Researcher: The target is a YlxR family protein from the Terrabacteria group: MAPRTGPERTCVGCRTSGSKLDLIRIVRTPHGEVRVDATGRAPGRGAYVHADRACATAAIAHGSLARSLRVGLRAEEAARLGNEIEREIERDVRR

The starting nanobody, numbered sequentially along its chain, is: QVQLVETGGGLVQPGGSLRLSCTASGFTLSDNEMRWVRQAPGKGLEWLSGIIGKKGYTTYADSVKGRFTISRDNAKNTLYLQMNSLQPDDTAVYFCAAVVLSDNWSNLEALEQEYWGQGTQVTVSS

A model of the two together, with the target as the first chain:
């Protein structure tokens, strides 16, 4: 599994590019689980959102995150993912 | 209780400039997604530009990139569209739209609610 060390990625919430340091990687694992990938190295299909609640919420609400990961998200899964993203945003702000 | 009011439209000569304003009430602009959309006579809606998030990430349709600038004044809860190098085919009713985003991830049906202003007419004519 290769580390992800790219200079810029596109946020699926707002469709603008940002530094990888400003982005949160969301991964669909080989087993089909969708989660925040804090390492940037988790195996599976990835998508990125800015560490900004509005970008993350838009990505889920507009369906662009599910489309990018090629997965259907049930309401329970989307809620759990949203809470994970909020924790990551809070951790990022404290830095 | 969400309300959007556009102002600043009018008649302008080709090559001219206008700045549209959209004053919002009932929500905070910087927590949400804001858009400018226009409808030319006899045509459908055309998305022009958007701004989202606390840092104000902006996007533009190719048709207006370089000529139009979206911005906002968070203290006045007001969205702007600066339009430069206007041409006759920019003639349209311009709308401000808001996508108000939920704080509650547990309710997917209410993650976003869309609101529109009344529109303001921009006419570019010799």
């Amino acid at each position: 599994m290769a580390p992800r060390t790219g200079p810029e990625r596109t946020c699926v919430g707002c469709r603008t590019s940002g530094s990888k340091l400003d982005l949160i990687r969301i991964v669909r694992t080989p087993h089909g689980e969708v989660r925040v990938d804090a390492t940037g190295r988790a195996p599976g299909r990835g998508a990125y959102v800015h560490a900004d609640r509005a970008c993350a919420t838009a990505a889920i609400a507009h369906g662009s995150l599910a489309r990018s990961l090629r997965v259907g998200l049930r309401a329970e899964e989307a809620a759990r993912l949203g809470n994970e993203i909020e924790r990551e945003i809070e951790r990022d702000v404290r830095r | 209780q969400v309300q959007l009011v556009e102002t600043g439209g009018g008649l302008v000569q080709p090559g001219g400039s206008l700045r549209l304003s959209c004053t919002a009430s009932g929500f905070t602009l910087s927590d949400n997604e804001m858009r400018w959309v226009r409808q030319a006579p006899g045509k459908g809606l055309e998305w022009l530009s958007g701004i989202i998030g606390k840092k104000g990430y902006t996007t533009y349709a190719d048709s207006v990139k370089g000529r139009f600038t979206i911005s906002r004044d968070n203290a006045k809860n007001t969205l702007y569209l600066q339009m430069n190098s206007l041409q006759p085919d920019d003639t349209a009713v311009y709308f401000c739209a808001a996508v108000v985003l939920s704080d509650n991830w547990s309710n997917l049906e209410a993650l976003e609610q869309e609101y529109w202003g009344q529109g303001t007419q921009v006419t570019v004519s010799s």

Modeller: Every structure and mutation effect here is inferred from computational predictions rather than measured.

Researcher: Suppose the binder has asparagine in place of Tyr57, in CDR2. Is that an upgrade?

Modeller: No, a predicted downgrade. Tyr57 rests against the target's Cys14, His50 and Cys55, and with asparagine no reliable complex emerges. A small amide probably cannot cover that patch as the ring does.

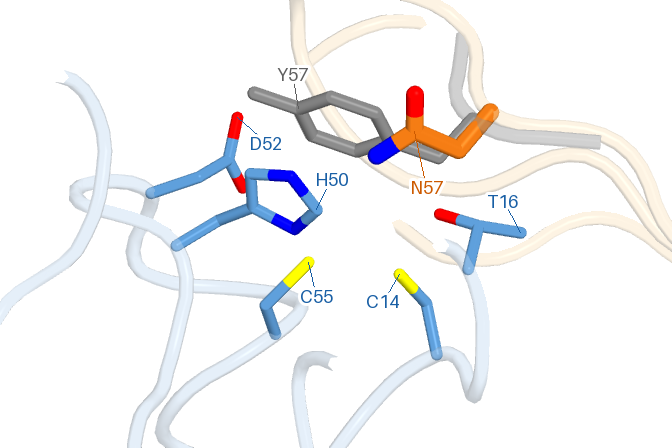
Asparagine (orange) in place of binder Tyr57 (gray), with target Cys14, His50 and Cys55 in blue. Only one of the repeated predictions is pictured each time, with dashes for its possible hydrogen bonds; some don't hold up in repeat predictions, and the text doesn't count them.

Researcher: How do phenylalanine in place of Leu101 and isoleucine in place of Leu108, both in CDR3, alter the interaction?

Modeller: The modelled interaction is enhanced, making this candidate the incumbent, the design to build on. Phe101 keeps target Ala54 and Thr57 and adds Ala58, while Ile108 keeps target Ala75 and Ala78 and adds Ile60. Fuller hydrophobic coverage of these helices may explain it, though neither mutation can be credited alone.

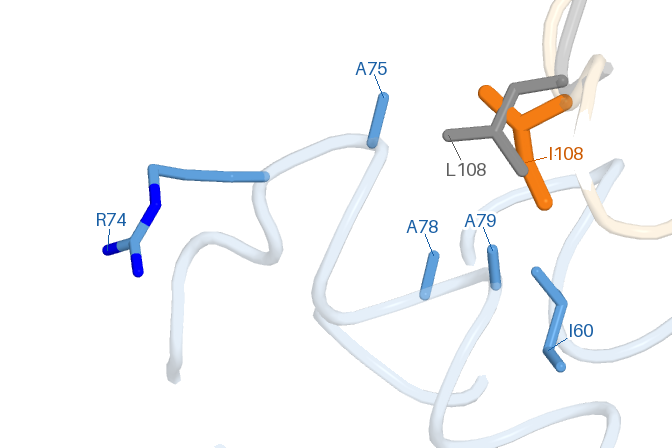
Isoleucine in place of binder Leu108, with target Ile60, Ala75 and Ala78.

Researcher: How does binding shift, if at all, with glycine in place of Asp103, proline in place of Ile108 and glycine in place of Glu112, all in CDR3?

Modeller: Predicted binding shifts upward, and all three carry forward. Gly103 loses a backbone hydrogen bond to target Arg53, and Pro108 keeps target Ala75 and Ala78 but leaves Ile60. Gly112 gives up a hydrogen bond to target His62, which binder Glu33 now supplies. Binder Phe101 trades target Ala54 and Ala58 for Arg53. The loop may settle more comfortably, but the contacts alone don't explain the gain.

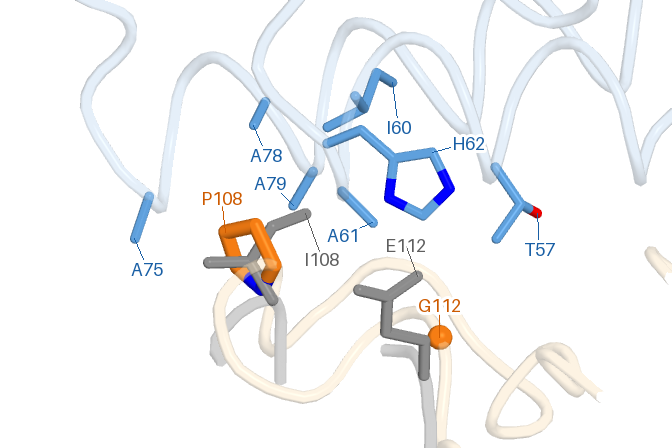
Proline in place of binder Ile108 and glycine in place of Glu112, with target Ala61, His62, Ala75 and Ala78.

Researcher: Which way does binding move with phenylalanine in place of Ile52, in CDR2?

Modeller: Neither way appreciably, in the prediction. The ring keeps target Cys14, Ala54 and Cys55 and also reaches Ala58. The extra bulk seems tolerated without benefit, so Ile52 stays.

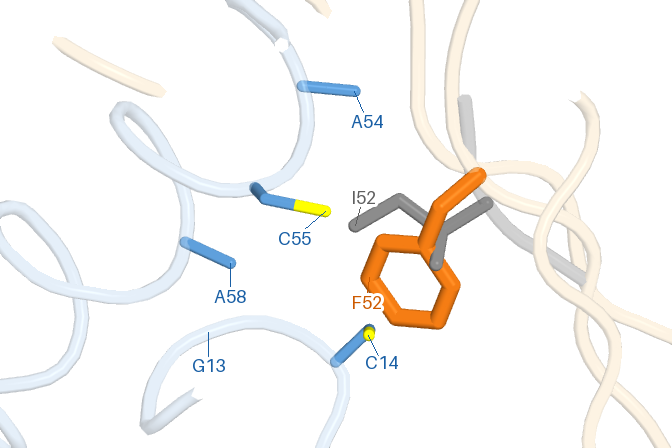
Phenylalanine in place of binder Ile52, with target Cys14, Ala54, Cys55 and Ala58.

Researcher: Would histidine in place of Arg35, in CDR1, be an upgrade?

Modeller: No, more of a wash as modelled. A hydrogen bond to target His62 disappears, while binder Glu33 gains contact with target Ala58. That bond looks dispensable, but the incumbent keeps Arg35.

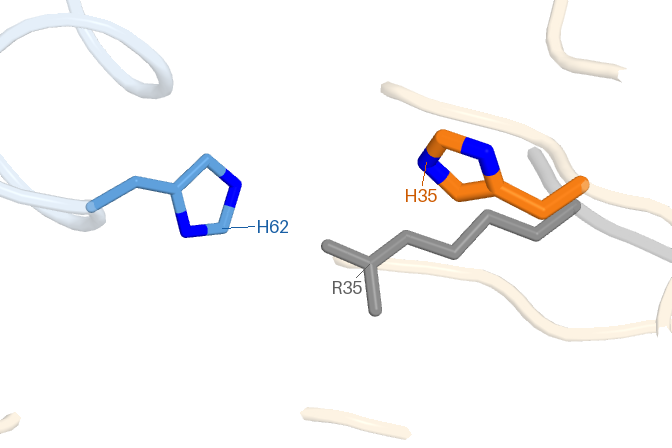
Histidine in place of binder Arg35, with target His62.

Researcher: What does restoring aspartate in place of Gly103 do to the interaction?

Modeller: It enhances the predicted interaction, giving a new incumbent. The backbone hydrogen bond to target Arg53 returns, and binder Phe101 moves back onto target Ala54 and Ala58, although binder Trp105 loses target Glu86. Aspartate, being less flexible than glycine, may steady the loop. This suggests that the earlier triple mutation succeeded despite Gly103.

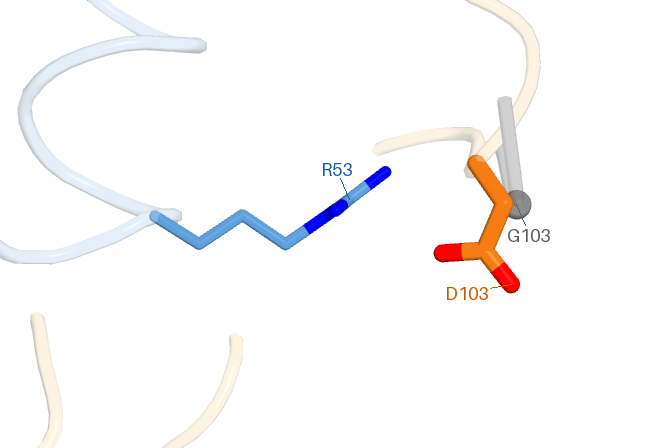
Aspartate in place of binder Gly103, with target Arg53.

Researcher: How does binding shift with glycine in place of Asp31 in CDR1, plus leucine in place of Gly53 and isoleucine in place of Thr58 in CDR2?

Modeller: It shifts sharply downward in the prediction, with no dependable pose. The original residues only graze the target: Asp31 at Ala54, Gly53 at Asp52 and Ala54, and Thr58 at Thr16. With so little contact to lose, crowding or altered loop shape seems the likelier cause.

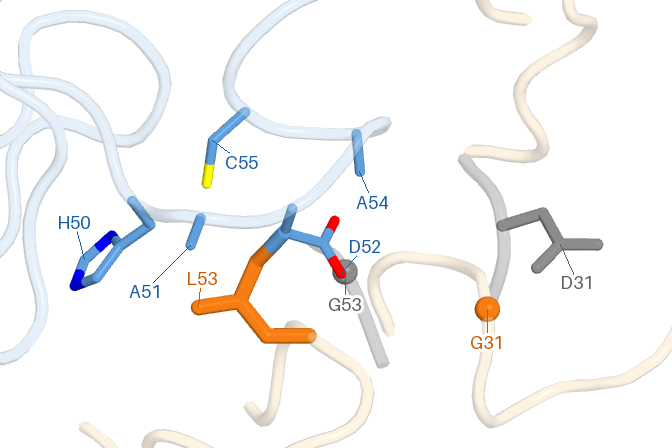
Leucine in place of binder Gly53 and glycine in place of Asp31, with target Asp52 and Ala54.

Researcher: What is the direction for arginine in place of Tyr57, with alanine in place of Asn107 and proline in place of Leu111 in CDR3?

Modeller: Steeply downward for computed binding, and the binder's placement becomes uncertain. Asn107 has no stable target contact, but Tyr57 covers the target's cysteine patch and Leu111 lies against target Thr57, Ile60 and Ala61. Losing the ring again could contribute, though these mutations can't be separated.

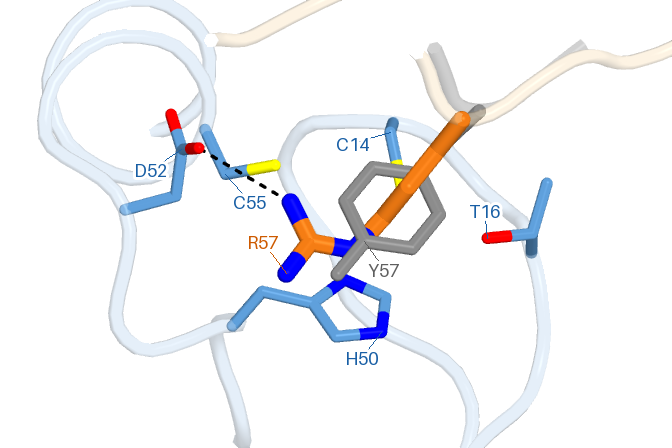
Arginine in place of binder Tyr57, with target Cys14, His50 and Cys55.

Researcher: Suppose leucine goes in place of Gly53 alone. Is that an upgrade?

Modeller: No, a large predicted downgrade, with no convincing complex. This mutation could by itself account for the earlier loss in the candidate containing it. Glycine has no side chain, and beside target Asp52 and Ala54 there may be no room for one.

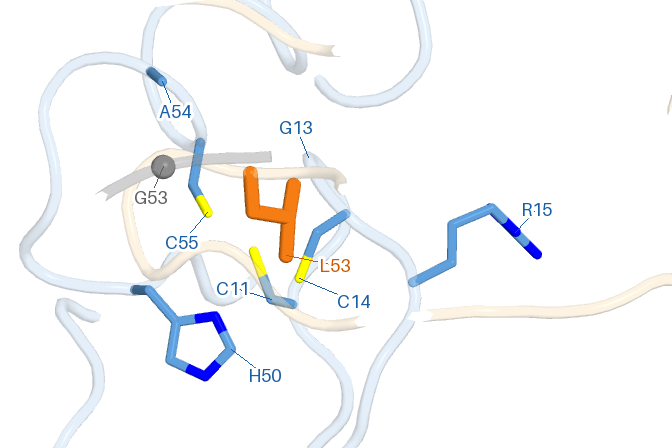
Leucine in place of binder Gly53, laid onto the incumbent's pose, with target Cys14, His50, Ala54 and Cys55.

Researcher: How do glycine in place of Asp103 and proline in place of Leu111 alter the interaction?

Modeller: The modelled interaction is diminished. The bond to target Arg53 goes again, and binder Phe101 slips off target Ala54 and Ala58. Pro111 retains target Ile60 and Ala61 but loses Thr57. Gly103 already compares poorly with aspartate, so proline's share is unclear.

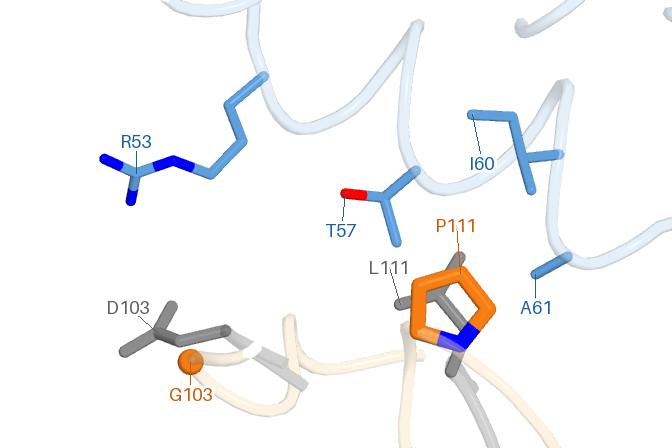
Proline in place of binder Leu111 and glycine in place of Asp103, with target Arg53, Thr57, Ile60 and Ala61.

Researcher: Does binding shift with asparagine in place of Gly53?

Modeller: It is expected to shift far downward. Glycine's light touch on target Asp52 and Ala54 gives way to an unresolved pose. Polar and hydrophobic replacements both fare badly, suggesting a need for glycine's small size or backbone freedom.

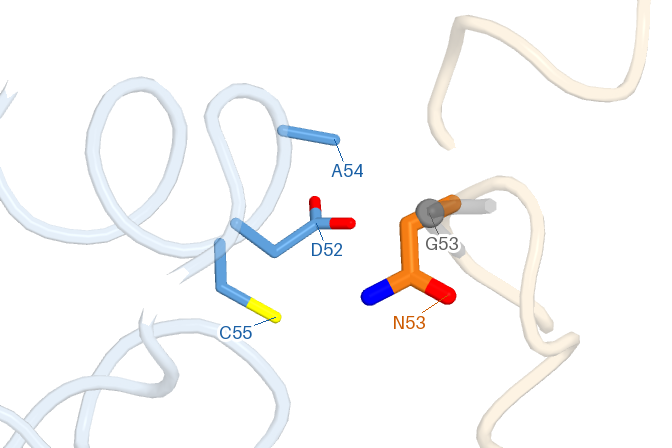
Asparagine in place of binder Gly53, with target Asp52, Ala54 and Cys55.

Researcher: Which direction does binding take with tyrosine in place of Leu111?

Modeller: Downward: predicted binding deteriorates greatly. Tyrosine meets the same target residues, Thr57, Ile60 and Ala61, so the contacts don't explain it. Leucine's smaller aliphatic shape may simply fit this helix better.

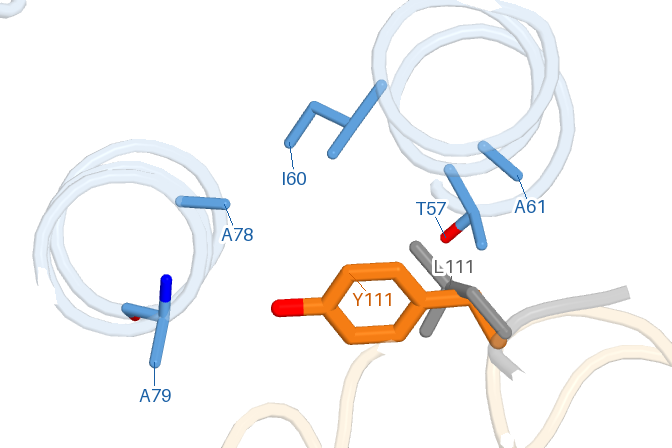
Tyrosine in place of binder Leu111, with target Thr57, Ile60 and Ala61.

Researcher: Would leucine in place of Ile52, together with tyrosine in place of Phe101, be an upgrade?

Modeller: No, a major downgrade as computed. Leu52 keeps isoleucine's partners. Tyr101 gains a hydrogen bond to target His62 but leaves Ala54, and binder Val99 loses its contact with that histidine. Accommodating the hydroxyl may disturb the packing, although Leu52 could also be responsible.

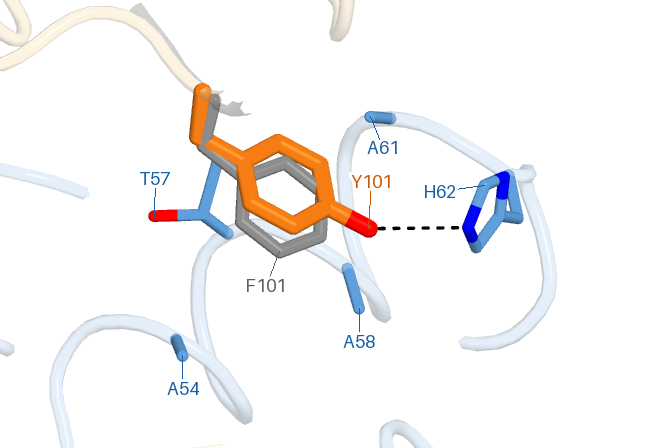
Tyrosine in place of binder Phe101, with target Ala54, Thr57, Ala58 and His62.

Researcher: How does tyrosine in place of Trp105, in CDR3, alter the interaction?

Modeller: The predicted interaction is greatly diminished. Trp105 spans target Ala56, Thr57, Ile60, Ala79 and Gly82. Tyrosine keeps most of these and hydrogen bonds to target Thr57 and Glu86, but loses Ala56, while binder Asp103 loses its bond to target Arg53. The new polar contacts apparently cannot replace a broad indole lying against small helical residues.

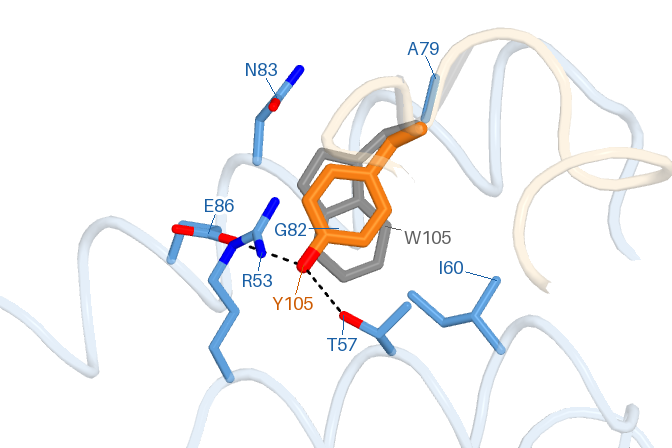
Tyrosine in place of binder Trp105, with target Thr57, Ile60, Gly82 and Glu86.

Researcher: How does binding shift with tryptophan in place of neighbouring Ser106?

Modeller: Modelled binding shifts downward. Serine only brushes target Ala75 and Ala79. The new tryptophan settles on Ala79, but binder Trp105 loses that contact, Phe101 loses target Ala54 and Val99 loses target His62. The added bulk seems to displace existing packing.

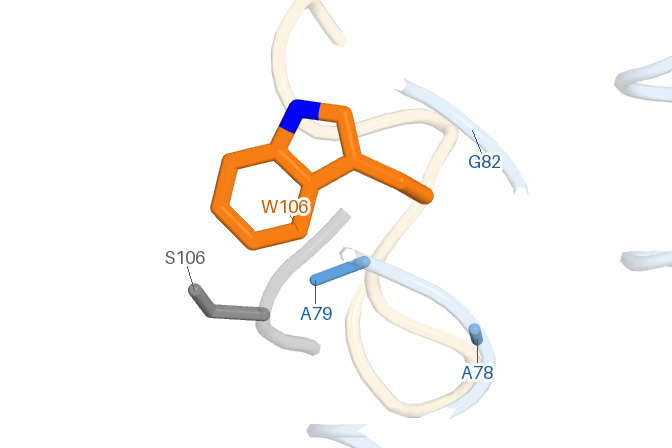
Tryptophan in place of binder Ser106, with the incumbent laid onto the new pose beside target Ala78, Ala79 and Gly82.

Researcher: What is the direction for tryptophan in place of Thr59, in CDR2, with leucine in place of Trp105?

Modeller: Far downward for predicted binding, with no trustworthy pose. Thr59 only skims target Cys14, Arg15 and Thr16, where tryptophan might be crowded. Leucine probably covers less of the target's helices than Trp105 does. Either could contribute.

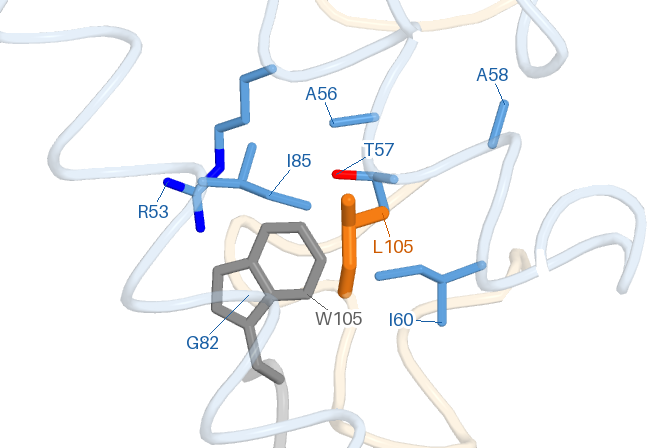
Leucine in place of binder Trp105, laid onto the incumbent's pose, with target Ala56, Thr57, Ile60 and Gly82.

Researcher: Which candidate is best overall?

Modeller: The incumbent, with phenylalanine in place of Leu101, proline in place of Leu108 and glycine in place of Glu112. It is predicted to bind far better than the start, with moderate confidence in its interface.

Its sequence is: QVQLVETGGGLVQPGGSLRLSCTASGFTLSDNEMRWVRQAPGKGLEWLSGIIGKKGYTTYADSVKGRFTISRDNAKNTLYLQMNSLQPDDTAVYFCAAVVFSDNWSNPEALGQEYWGQGTQVTVSS

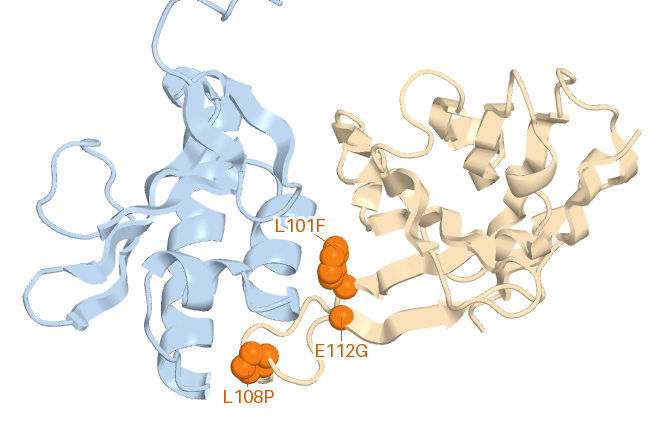
The final complex, with the target pale blue, the binder pale orange and the changed binder residues Phe101, Pro108 and Gly112 as orange spheres.

Researcher: What does this target want from a binder?

Modeller: The predictions favor closely fitted hydrophobic groups on its alanine-rich helices. In the binder's CDR3, that means a nonpolar ring at Phe101, a broad indole at Trp105 and an aliphatic Leu111, with Asp103 making a backbone hydrogen bond to target Arg53. Compact Pro108 and Gly112 are supported only in combination. Binder Glu33 and Val99 meet target His62.

In CDR2, they favor Tyr57's ring over target Cys14, His50 and Cys55, isoleucine or phenylalanine at position 52, and glycine at 53, beside Lys54's backbone bond to target Asp52. They disfavor a side chain at binder position 53, a small amide at 57, a smaller ring at 105 and bulky aromatics at 106 or 111. Extra hydrogen bonds offer no predicted advantage when existing packing is lost with them.